# Mutating an antibody against a bacterial mRNA interferase

A tryptophan on a strand near the N-terminus is the most distinctive residue at this site on a bacterial mRNA interferase. Elsewhere the site offers leucines, a second tryptophan and loops rich in lysine and arginine. The binder is an antibody Fv with many acidic residues in its loops.

Target sequence: MKSADIYWVNLDPTIGDEIKKKRPVVILNEGHQKHLKLAIVVPITSWRSKLEENPFFVTLEPSQANRLTKKSLIDCFQVRAVSHHRFLEKLGQITEKQMDLIKKSLSLILDIDPEDCE

Starting design: VH: EVQLVESGGDLVKPGGSLKLSCAASGFTFSDYWMSWVRQTPDKRLEWVATISDDDDEKYYPDTVKGRFTISRDNAKNTLYLQMSSLKSEDTAMYYCTRDPDYDDEDGELKEYWGQGTSVTVSS VL: NIMMTQSPSSLAVSAGEKVTMNCKSSQSVDNSEDSNNMIAWYQQKPGQSPKLLIYWIDLRLSGVPDRFTGSGSGTDFTLTISSVQTEDLAVYYCHQRDSDYIHTFGGGTKLEIK

Predicted complex (target, then binder):
Amino acid sequence: MKSADIYWVNLDPTIGDEIKKKRPVVILNEGHQKHLKLAIVVPITSWRSKLEENPFFVTLEPSQANRLTKKSLIDCFQVRAVSHHRFLEKLGQITEKQMDLIKKSLSLILDIDPEDCE
Amino acid sequence: EVQLVESGGDLVKPGGSLKLSCAASGFTFSDYWMSWVRQTPDKRLEWVATISDDDDEKYYPDTVKGRFTISRDNAKNTLYLQMSSLKSEDTAMYYCTRDPDYDDEDGELKEYWGQGTSVTVSS
Amino acid sequence: NIMMTQSPSSLAVSAGEKVTMNCKSSQSVDNSEDSNNMIAWYQQKPGQSPKLLIYWIDLRLSGVPDRFTGSGSGTDFTLTISSVQTEDLAVYYCHQRDSDYIHTFGGGTKLEIK
């Protein structure tokens, strides 16, 4: 598994409003630490028109590369670390442009000004 | 446990109207895109309409656009197809379908079809 | 709209034989990462509703036997059953969904088992 891959993962168990169930996620960082088997992911959920203009979500159209069956949203606010043991099957991958949109959304969520990074 | 049960199929005259219903159970109806697909007597499959989970987006082929309206009532777990200006070529078995979704508990993409309701348009 | 044309309209084979059926689209479907045309195959057994087998040309849904294989590119797509079983008696439909979410089906190929 690599950055930009889409995998099915089991996010259960969870508490409260944490996104749950088996669902696709985008891998942001697959983790290269030799004593920690963690990856950083953002989950995919069903598209809703009321969220189209929400900057914490990135819209994905289905494509041959991502193998999604329908219009979808990446919920960047639900970014989390997950164990490598939670990963099931590879579904597809996102483009570099789509990864850039995720990073922009995360910068807003984390209150990071991209111009302040070197 | 997913169930889709269509109803409202009938014999109608050309130019008539009919409203089909699809009762859904065994899943969270408001999470899913739903469609109508019909099968004509010669066994051809024709897509008729699709509606998004919150009914903000509706899609139709040109053959039914302006005559058919897909709708849903998420509080009643029911999908509808309002048909008007019916023609003999609208004679078919009408299926309600649930599009695949990532929110299935099994982590599998499955498309579900009902058993259909028969519509006959004849003089 | 993209038209899907299937051939043959029917065929009959003995159990264990290899079967290939064809589907041709009226417009080319490319395999670039920006491609939005989803090519799928459906199976309809006698007395049943259609059932999705394969989507995105070659991706089997869970529970679909390995003997079913989808392939193709451009305008030409195939469904292959490597060793036909008696339960495979059905009509097989190809299908596409375009970027405007318009769905079209092929006319079907009826598979009979001798």

Binder residues carry H: for the heavy chain or L: for the light chain, and target residues have no prefix. Numbering runs sequentially along each chain rather than following an antibody scheme. Each trial mutates the working design, the best one so far. All structures and outcomes are computed, and none has experimental confirmation.

## Trial 1: H:D104N + H:G107L + L:Y55N

With H:D104N + H:G107L + L:Y55N, predicted binding is about on par with the starting design, which stays in place. In CDR-H3, H:L107 rests against W8, K22 and L88, where glycine offered little, and H:N104 only grazes K21. Framework position L:55 loses most of its contact with T69, and polar bonds to R48 and S49 disappear elsewhere. Gains and losses may cancel.

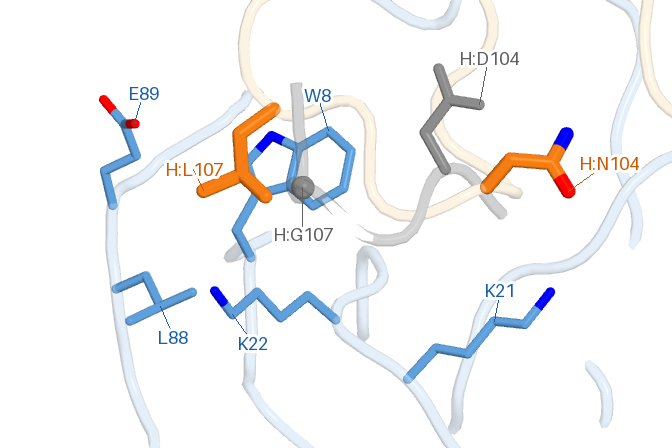
H:G107L and H:D104N near W8, K21, K22, L88 and E89, with old side chains gray, new ones orange and target residues blue. Only one of the repeated predictions is pictured each time, with dashes for its possible hydrogen bonds; the text goes by what most predictions agree on, which may be fewer bonds.

## Trial 2: H:D54T + H:E57R + H:D103W

After H:D54T + H:E57R + H:D103W, predicted affinity is lower, and the set is discarded. In CDR-H2, H:T54 loses the hydrogen bond to S49. H:R57 pairs with E52 but puts a positive charge beside K71, the glutamate's former partner. H:W103 trades a salt bridge to R23 for broad contact around P24 and I44 to S46, which apparently cannot repay the polar losses.

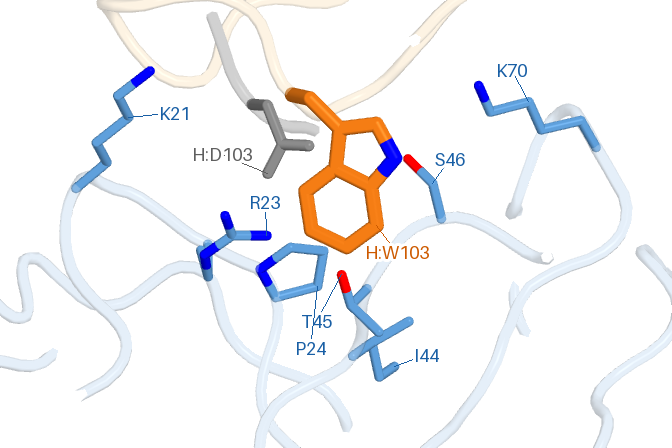
H:D103W among R23, P24, I44, T45 and S46.

## Trial 3: H:D56Y + H:G107N + L:L59F

If H:D56Y + H:G107N + L:L59F is made, binding is expected to be essentially untouched, so nothing is kept. H:Y56 gives up the aspartate's hydrogen bond to S49. In possible compensation, H:N107 meets W8 and bonds to the K22 backbone, while L:F59 in CDR-L2 keeps R67 and also reaches L91.

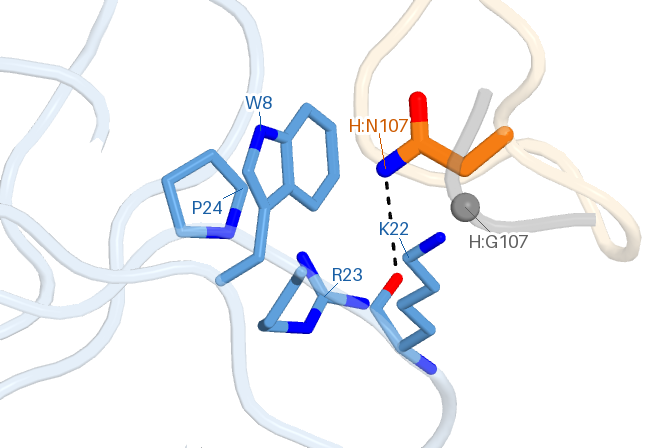
H:G107N beside W8, K22, R23 and P24, with the old binder laid onto the new pose.

## Trial 4: H:D31L

If the binder takes on H:D31L, its modelled engagement with the target is preserved, and the aspartate stays. This CDR-H1 position exchanges a salt bridge with R48 for packing and a backbone hydrogen bond to the same residue. Arginine has a hydrocarbon stalk as well as a charged tip, which may let it accept either partner.

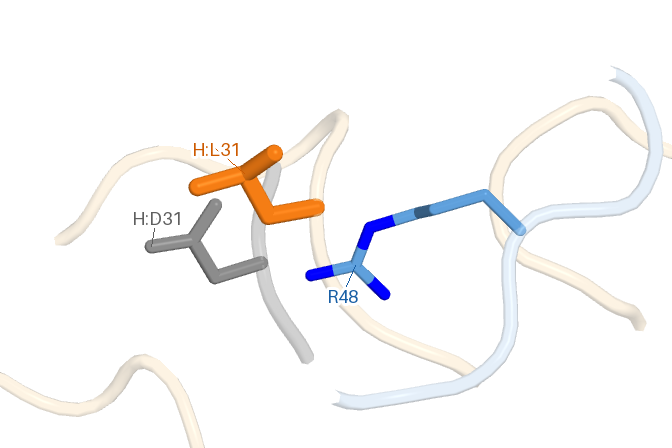
H:D31L next to R48.

## Trial 5: H:Y102V

The H:Y102V variant brings no predicted gain or loss and is set aside. The CDR-H3 tyrosine lies among W8, P24, I44, T45 and L68, hydrogen bonding to S72 and the K70 backbone. Valine retains only P24, I44 and T45, while the H:P100 backbone gains a bond to T69. The contacts do not explain why so much can go at so little cost.

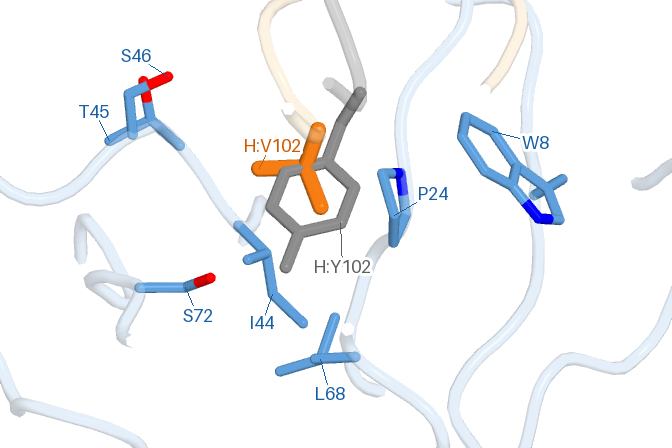
H:Y102V among W8, P24, I44, T45, L68 and S72.

## Trial 6: H:G107F + L:E33P

Should the binder carry H:G107F + L:E33P, its affinity is predicted to rise, and both mutations enter the working design. H:F107 sets an aromatic ring against W8 and K22, which glycine scarcely reached. In CDR-L1, L:P33 leaves T95, keeps the backbone bond to S63 and adds one to A65. Covering the tryptophan and stiffening the loop are both plausible benefits, but the trial cannot separate them.

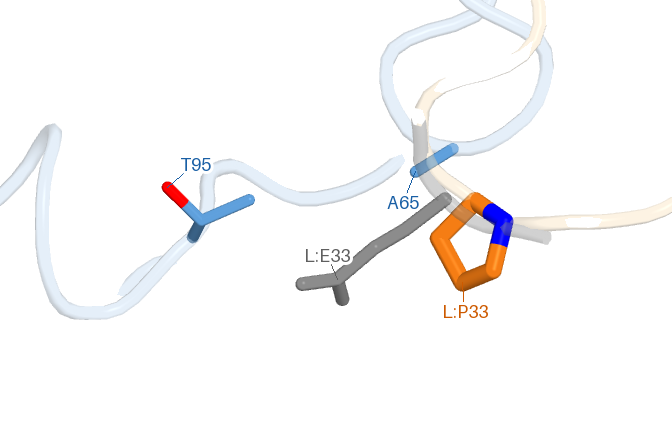
L:E33P near A65 and T95.

## Trial 7: H:E57L

With H:E57L, the binder is predicted to be looser than the working design, so the glutamate stays. Leucine leans on W47 but cannot form the salt bridge to K71, and H:D53 loses contacts with S49. Together with the arginine of trial 2, this suggests that the present pose favors a negative charge here.

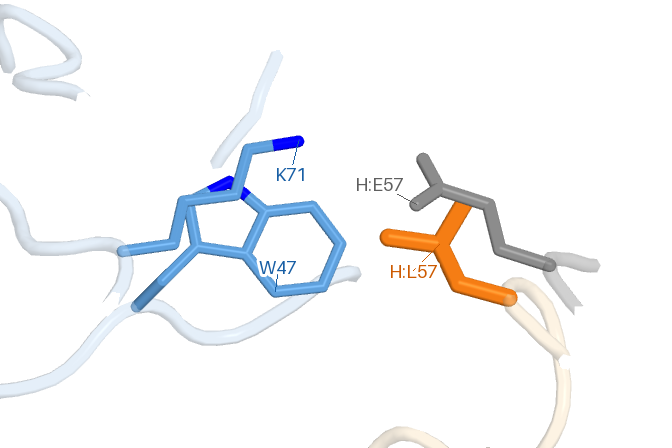
H:E57L with W47 and K71.

## Trial 8: L:D34S + L:D58N

After L:D34S + L:D58N, computed affinity is far lower, and neither is kept. Position L:34 only skims the target with either side chain. In CDR-L2, neutral L:N58 loses the salt bridge to R67, and heavy-chain bonds to R48 and S49 also lapse. The lost charge pair is the likelier cause, although it is not tested alone.

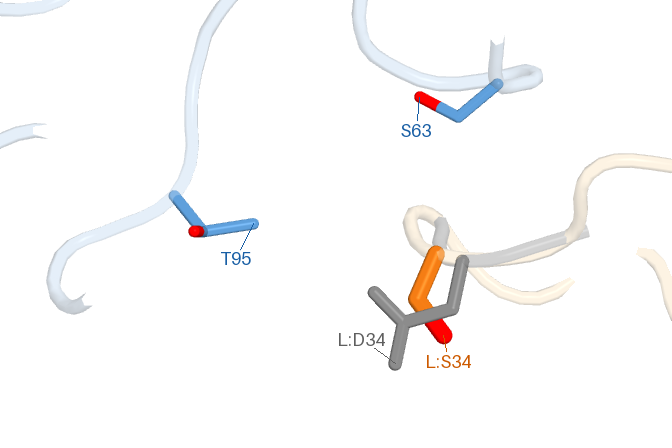
L:D34S near S63 and T95.

## Trial 9: H:E108K

If H:E108K is made, binding is expected to improve, and the lysine is carried forward. Neither side chain at this CDR-H3 position holds a steady contact with the target. Instead the pose shifts: H:D31 leaves R48 and bonds through its backbone to K70, while H:W33 settles against K70 and K71. The benefit appears indirect, and the contacts do not show how the charge reversal produces it.

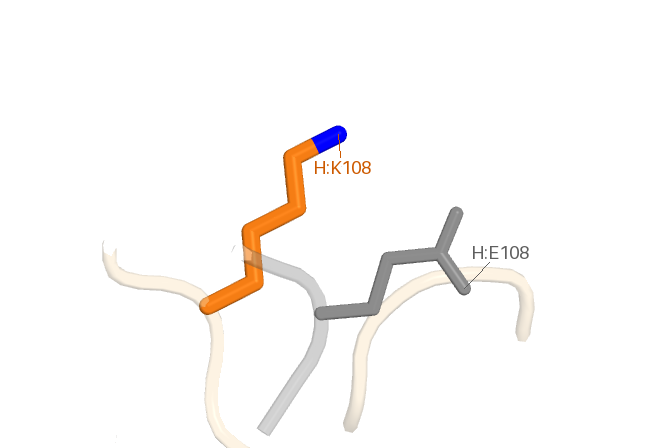
H:E108K, with the old binder laid onto the new pose and no target residue close enough to draw.

## Trial 10: H:W33N

If the binder takes on H:W33N, its engagement is predicted to be preserved, and the working design is unchanged. Asparagine in CDR-H1 only brushes K70, whereas tryptophan lay against K70 and K71. L:W56 also loses its bond to L68. New contacts from L:N36 to E61 and P62 may make up the difference.

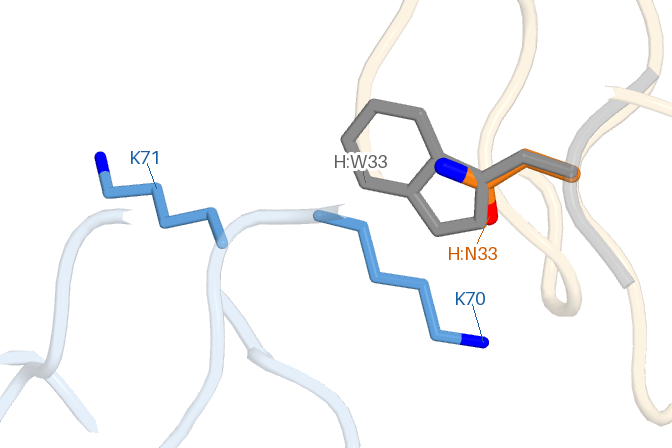
H:W33N beside K70 and K71.

## Trial 11: H:E57L + L:N36T + L:L61A

The H:E57L + L:N36T + L:L61A variant is predicted to bind better and becomes the working design. By now H:E57 contacts W47 and has no salt bridge to K71, and leucine fits against both residues. L:T36 withdraws from E61, and position L:61 has no steady contact before or after. Elsewhere H:D104 gains K22, and H:L109 replaces L:Y55 against T69.

The same leucine was unfavorable in trial 7. It plausibly costs less now that there is no charge pair to break, though its companions may account for the gain.

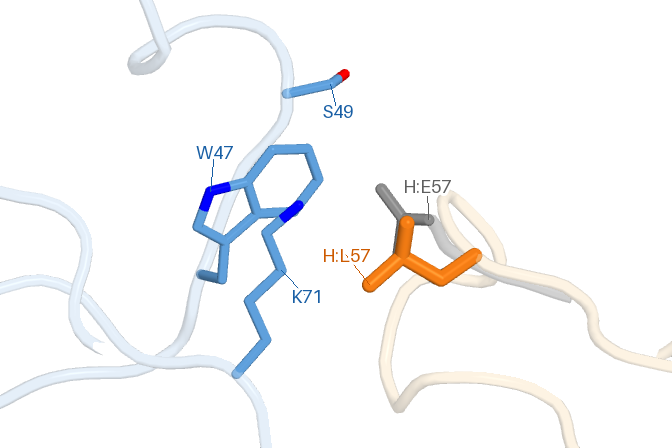
H:E57L with W47, S49 and K71.

## Trial 12: H:W33E + H:D101K + L:R97S

Should the binder carry H:W33E + H:D101K + L:R97S, its affinity is predicted to fall, so the set is dropped. H:K101 cannot replace the aspartate's salt bridge to K70, and H:E33 hardly reaches that lysine. In CDR-L3, L:S97 loses the arginine's contact with P62 and its bond to the T69 backbone. Each mutation removes contacts with the same target loop, so they may share the blame.

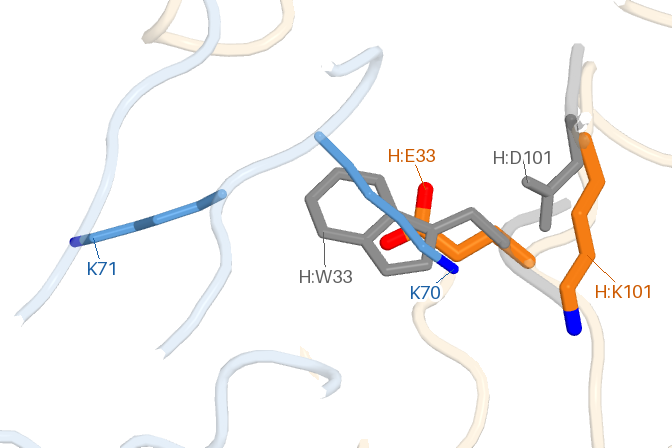
H:W33E and H:D101K near K70 and K71.

## Trial 13: H:Y102M + L:R97L

With H:Y102M + L:R97L, modelled binding is looser, and the working design stands. H:Y102 now lies against W8 and L91 and bonds to the R67 backbone, whereas methionine keeps only W8. L:L97 loses P62, and its side chain cannot hydrogen bond to T69. Both trials that remove L:R97 fare worse, which implicates the arginine without isolating it.

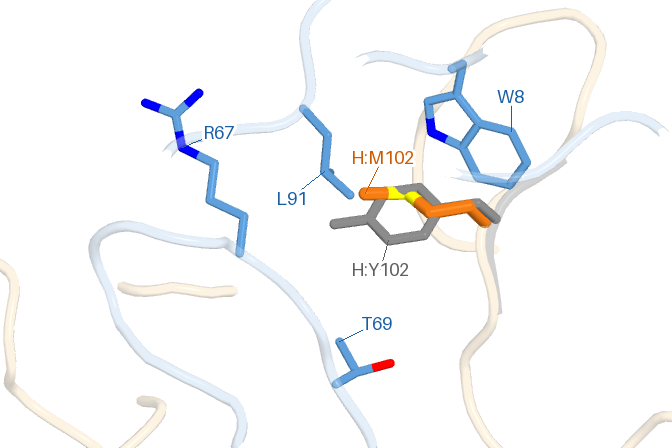
H:Y102M among W8, R67, T69 and L91.

## Trial 14: H:D31F + H:W33I + H:D104N

After H:D31F + H:W33I + H:D104N, predicted affinity is much lower, and the set is rejected. H:F31 forfeits the salt bridge that the aspartate now makes with K21, H:I33 loses the packing against K70 and K71, and H:N104 retains only faint contact with K21 and K22. The pose shifts, separating H:D54 from R48. Each position has changed earlier without a net penalty, so the combination or the altered setting may be responsible.

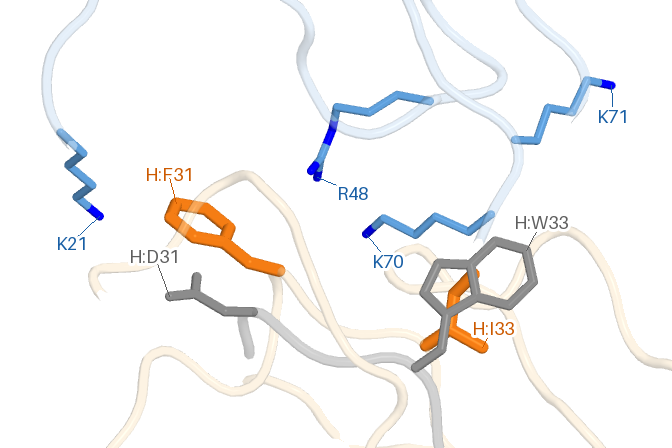
H:W33I and H:D31F with K21, R48, K70 and K71.

## Trial 15: H:P100S + H:D101Q + L:W56Q

If H:P100S + H:D101Q + L:W56Q is made, binding is expected to be severely compromised, and none is retained. The variant cannot be placed reliably on the target, so only the old contacts offer clues. L:W56 spans P62, S63, Q64 and R67 and bonds to the L68 backbone, while H:D101 pairs with K70. H:P100 makes little contact but may shape CDR-H3. Removing these together could leave both chains poorly anchored.

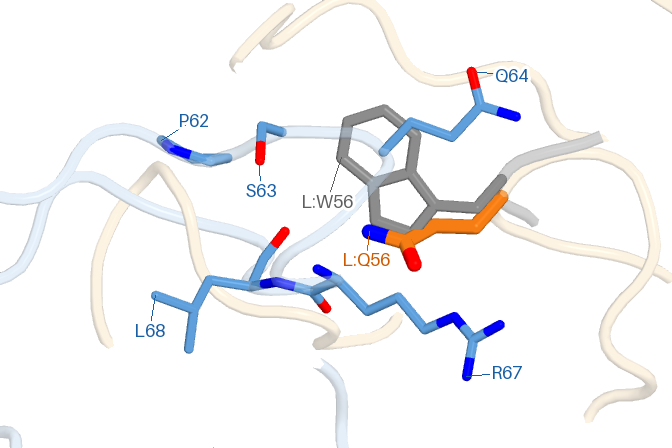
L:W56Q beside P62, S63, Q64, R67 and L68, with the variant laid onto the earlier design's pose.

## Trial 16: H:F107Y + H:L109F + L:S35G

If the binder takes on H:F107Y + H:L109F + L:S35G, its predicted engagement is impaired, and the set is left behind. Every position keeps its partners: W8, L88 and E89 for H:107, T69 for H:109, and the Q64 backbone for L:35. Elsewhere H:D104 loses K22 and L:R97 loses P62. Extra bulk or glycine's flexibility might disturb the loops, but the direct contacts give no explanation.

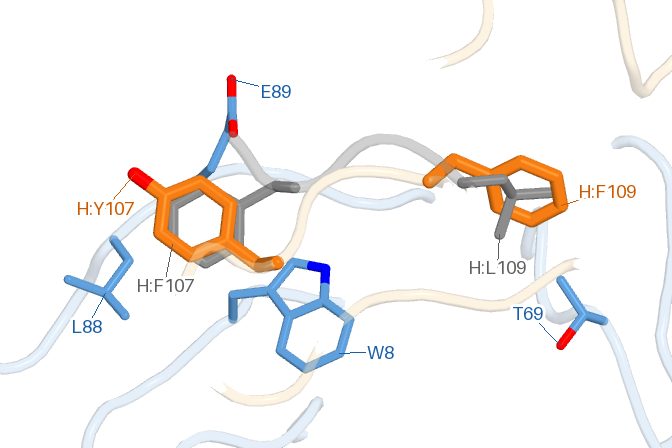
H:F107Y and H:L109F near W8, T69, L88 and E89.

## Trial 17: H:D31Y + H:D104E + L:P33V

The H:D31Y + H:D104E + L:P33V variant shows no clear gain or loss in computed binding and is not adopted. H:Y31 loses the K21 salt bridge, H:E104 only grazes K22, and L:V33 lacks the backbone bonds to S63 and A65. The contacts do not explain this tolerance, which suggests that these interactions are dispensable here.

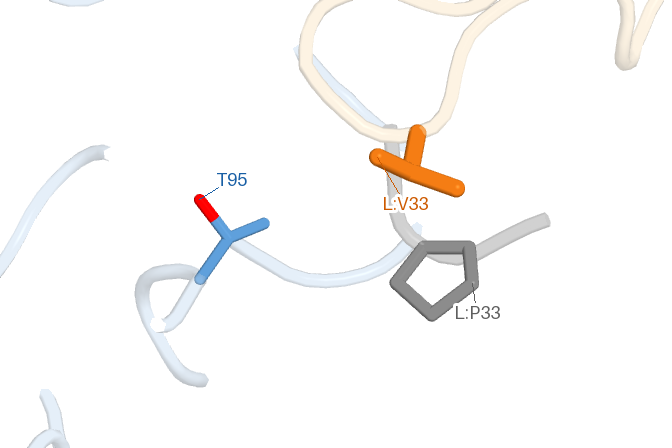
L:P33V near T95, with the old binder laid onto the new pose.

## The resulting design

The best design overall comes from trial 11 and carries H:E57L + H:G107F + H:E108K + L:E33P + L:N36T + L:L61A. It is predicted to bind far better than the start, and its interface is modelled with confidence.

Final sequence: VH: EVQLVESGGDLVKPGGSLKLSCAASGFTFSDYWMSWVRQTPDKRLEWVATISDDDDLKYYPDTVKGRFTISRDNAKNTLYLQMSSLKSEDTAMYYCTRDPDYDDEDFKLKEYWGQGTSVTVSS VL: NIMMTQSPSSLAVSAGEKVTMNCKSSQSVDNSPDSTNMIAWYQQKPGQSPKLLIYWIDLRASGVPDRFTGSGSGTDFTLTISSVQTEDLAVYYCHQRDSDYIHTFGGGTKLEIK

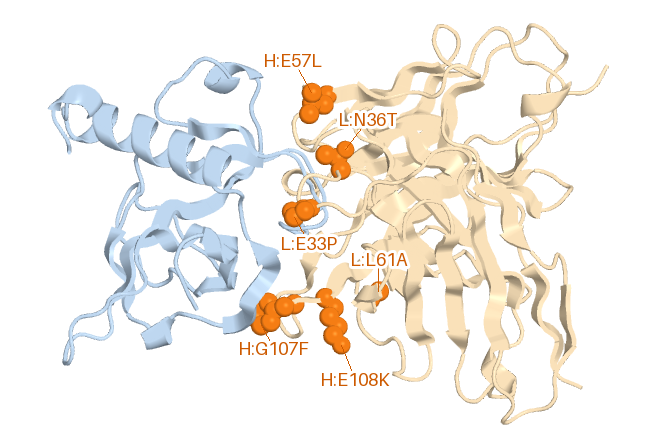
The whole final complex, with the target pale blue, the binder pale orange and side chains that differ from the start as orange spheres.

## What this target wants from a binder

The predictions favor a firm hold on the target loop from E61 to K71. Aromatic L:W56 lies along it, L:R97 donates a hydrogen bond to its backbone, and acidic H:D101 meets K70. Acidic L:D58 also seems worth keeping, although its early salt bridge to R67 is absent from the final model. Every set that replaces one of these residues fares worse, but none is tested alone.

Around that loop, the favored design places phenylalanine at H:107 against W8 and L88, and aspartates at H:53, H:54 and H:56 against R48 and S49. Lysine at H:108 is the only mutation shown to help by itself, despite lacking a steady contact. The choice at H:57 appears to depend on the pose: glutamate while it pairs with K71, with leucine acceptable once that pair is gone.

The predictions argue against removing acids paired with R67, K70 or K71, placing positive charges beside those lysines, and stripping several contacts from that loop at once. Positions H:31, H:33 and H:102 each tolerate a single substitution, but that tolerance should not be assumed in another pose or combination.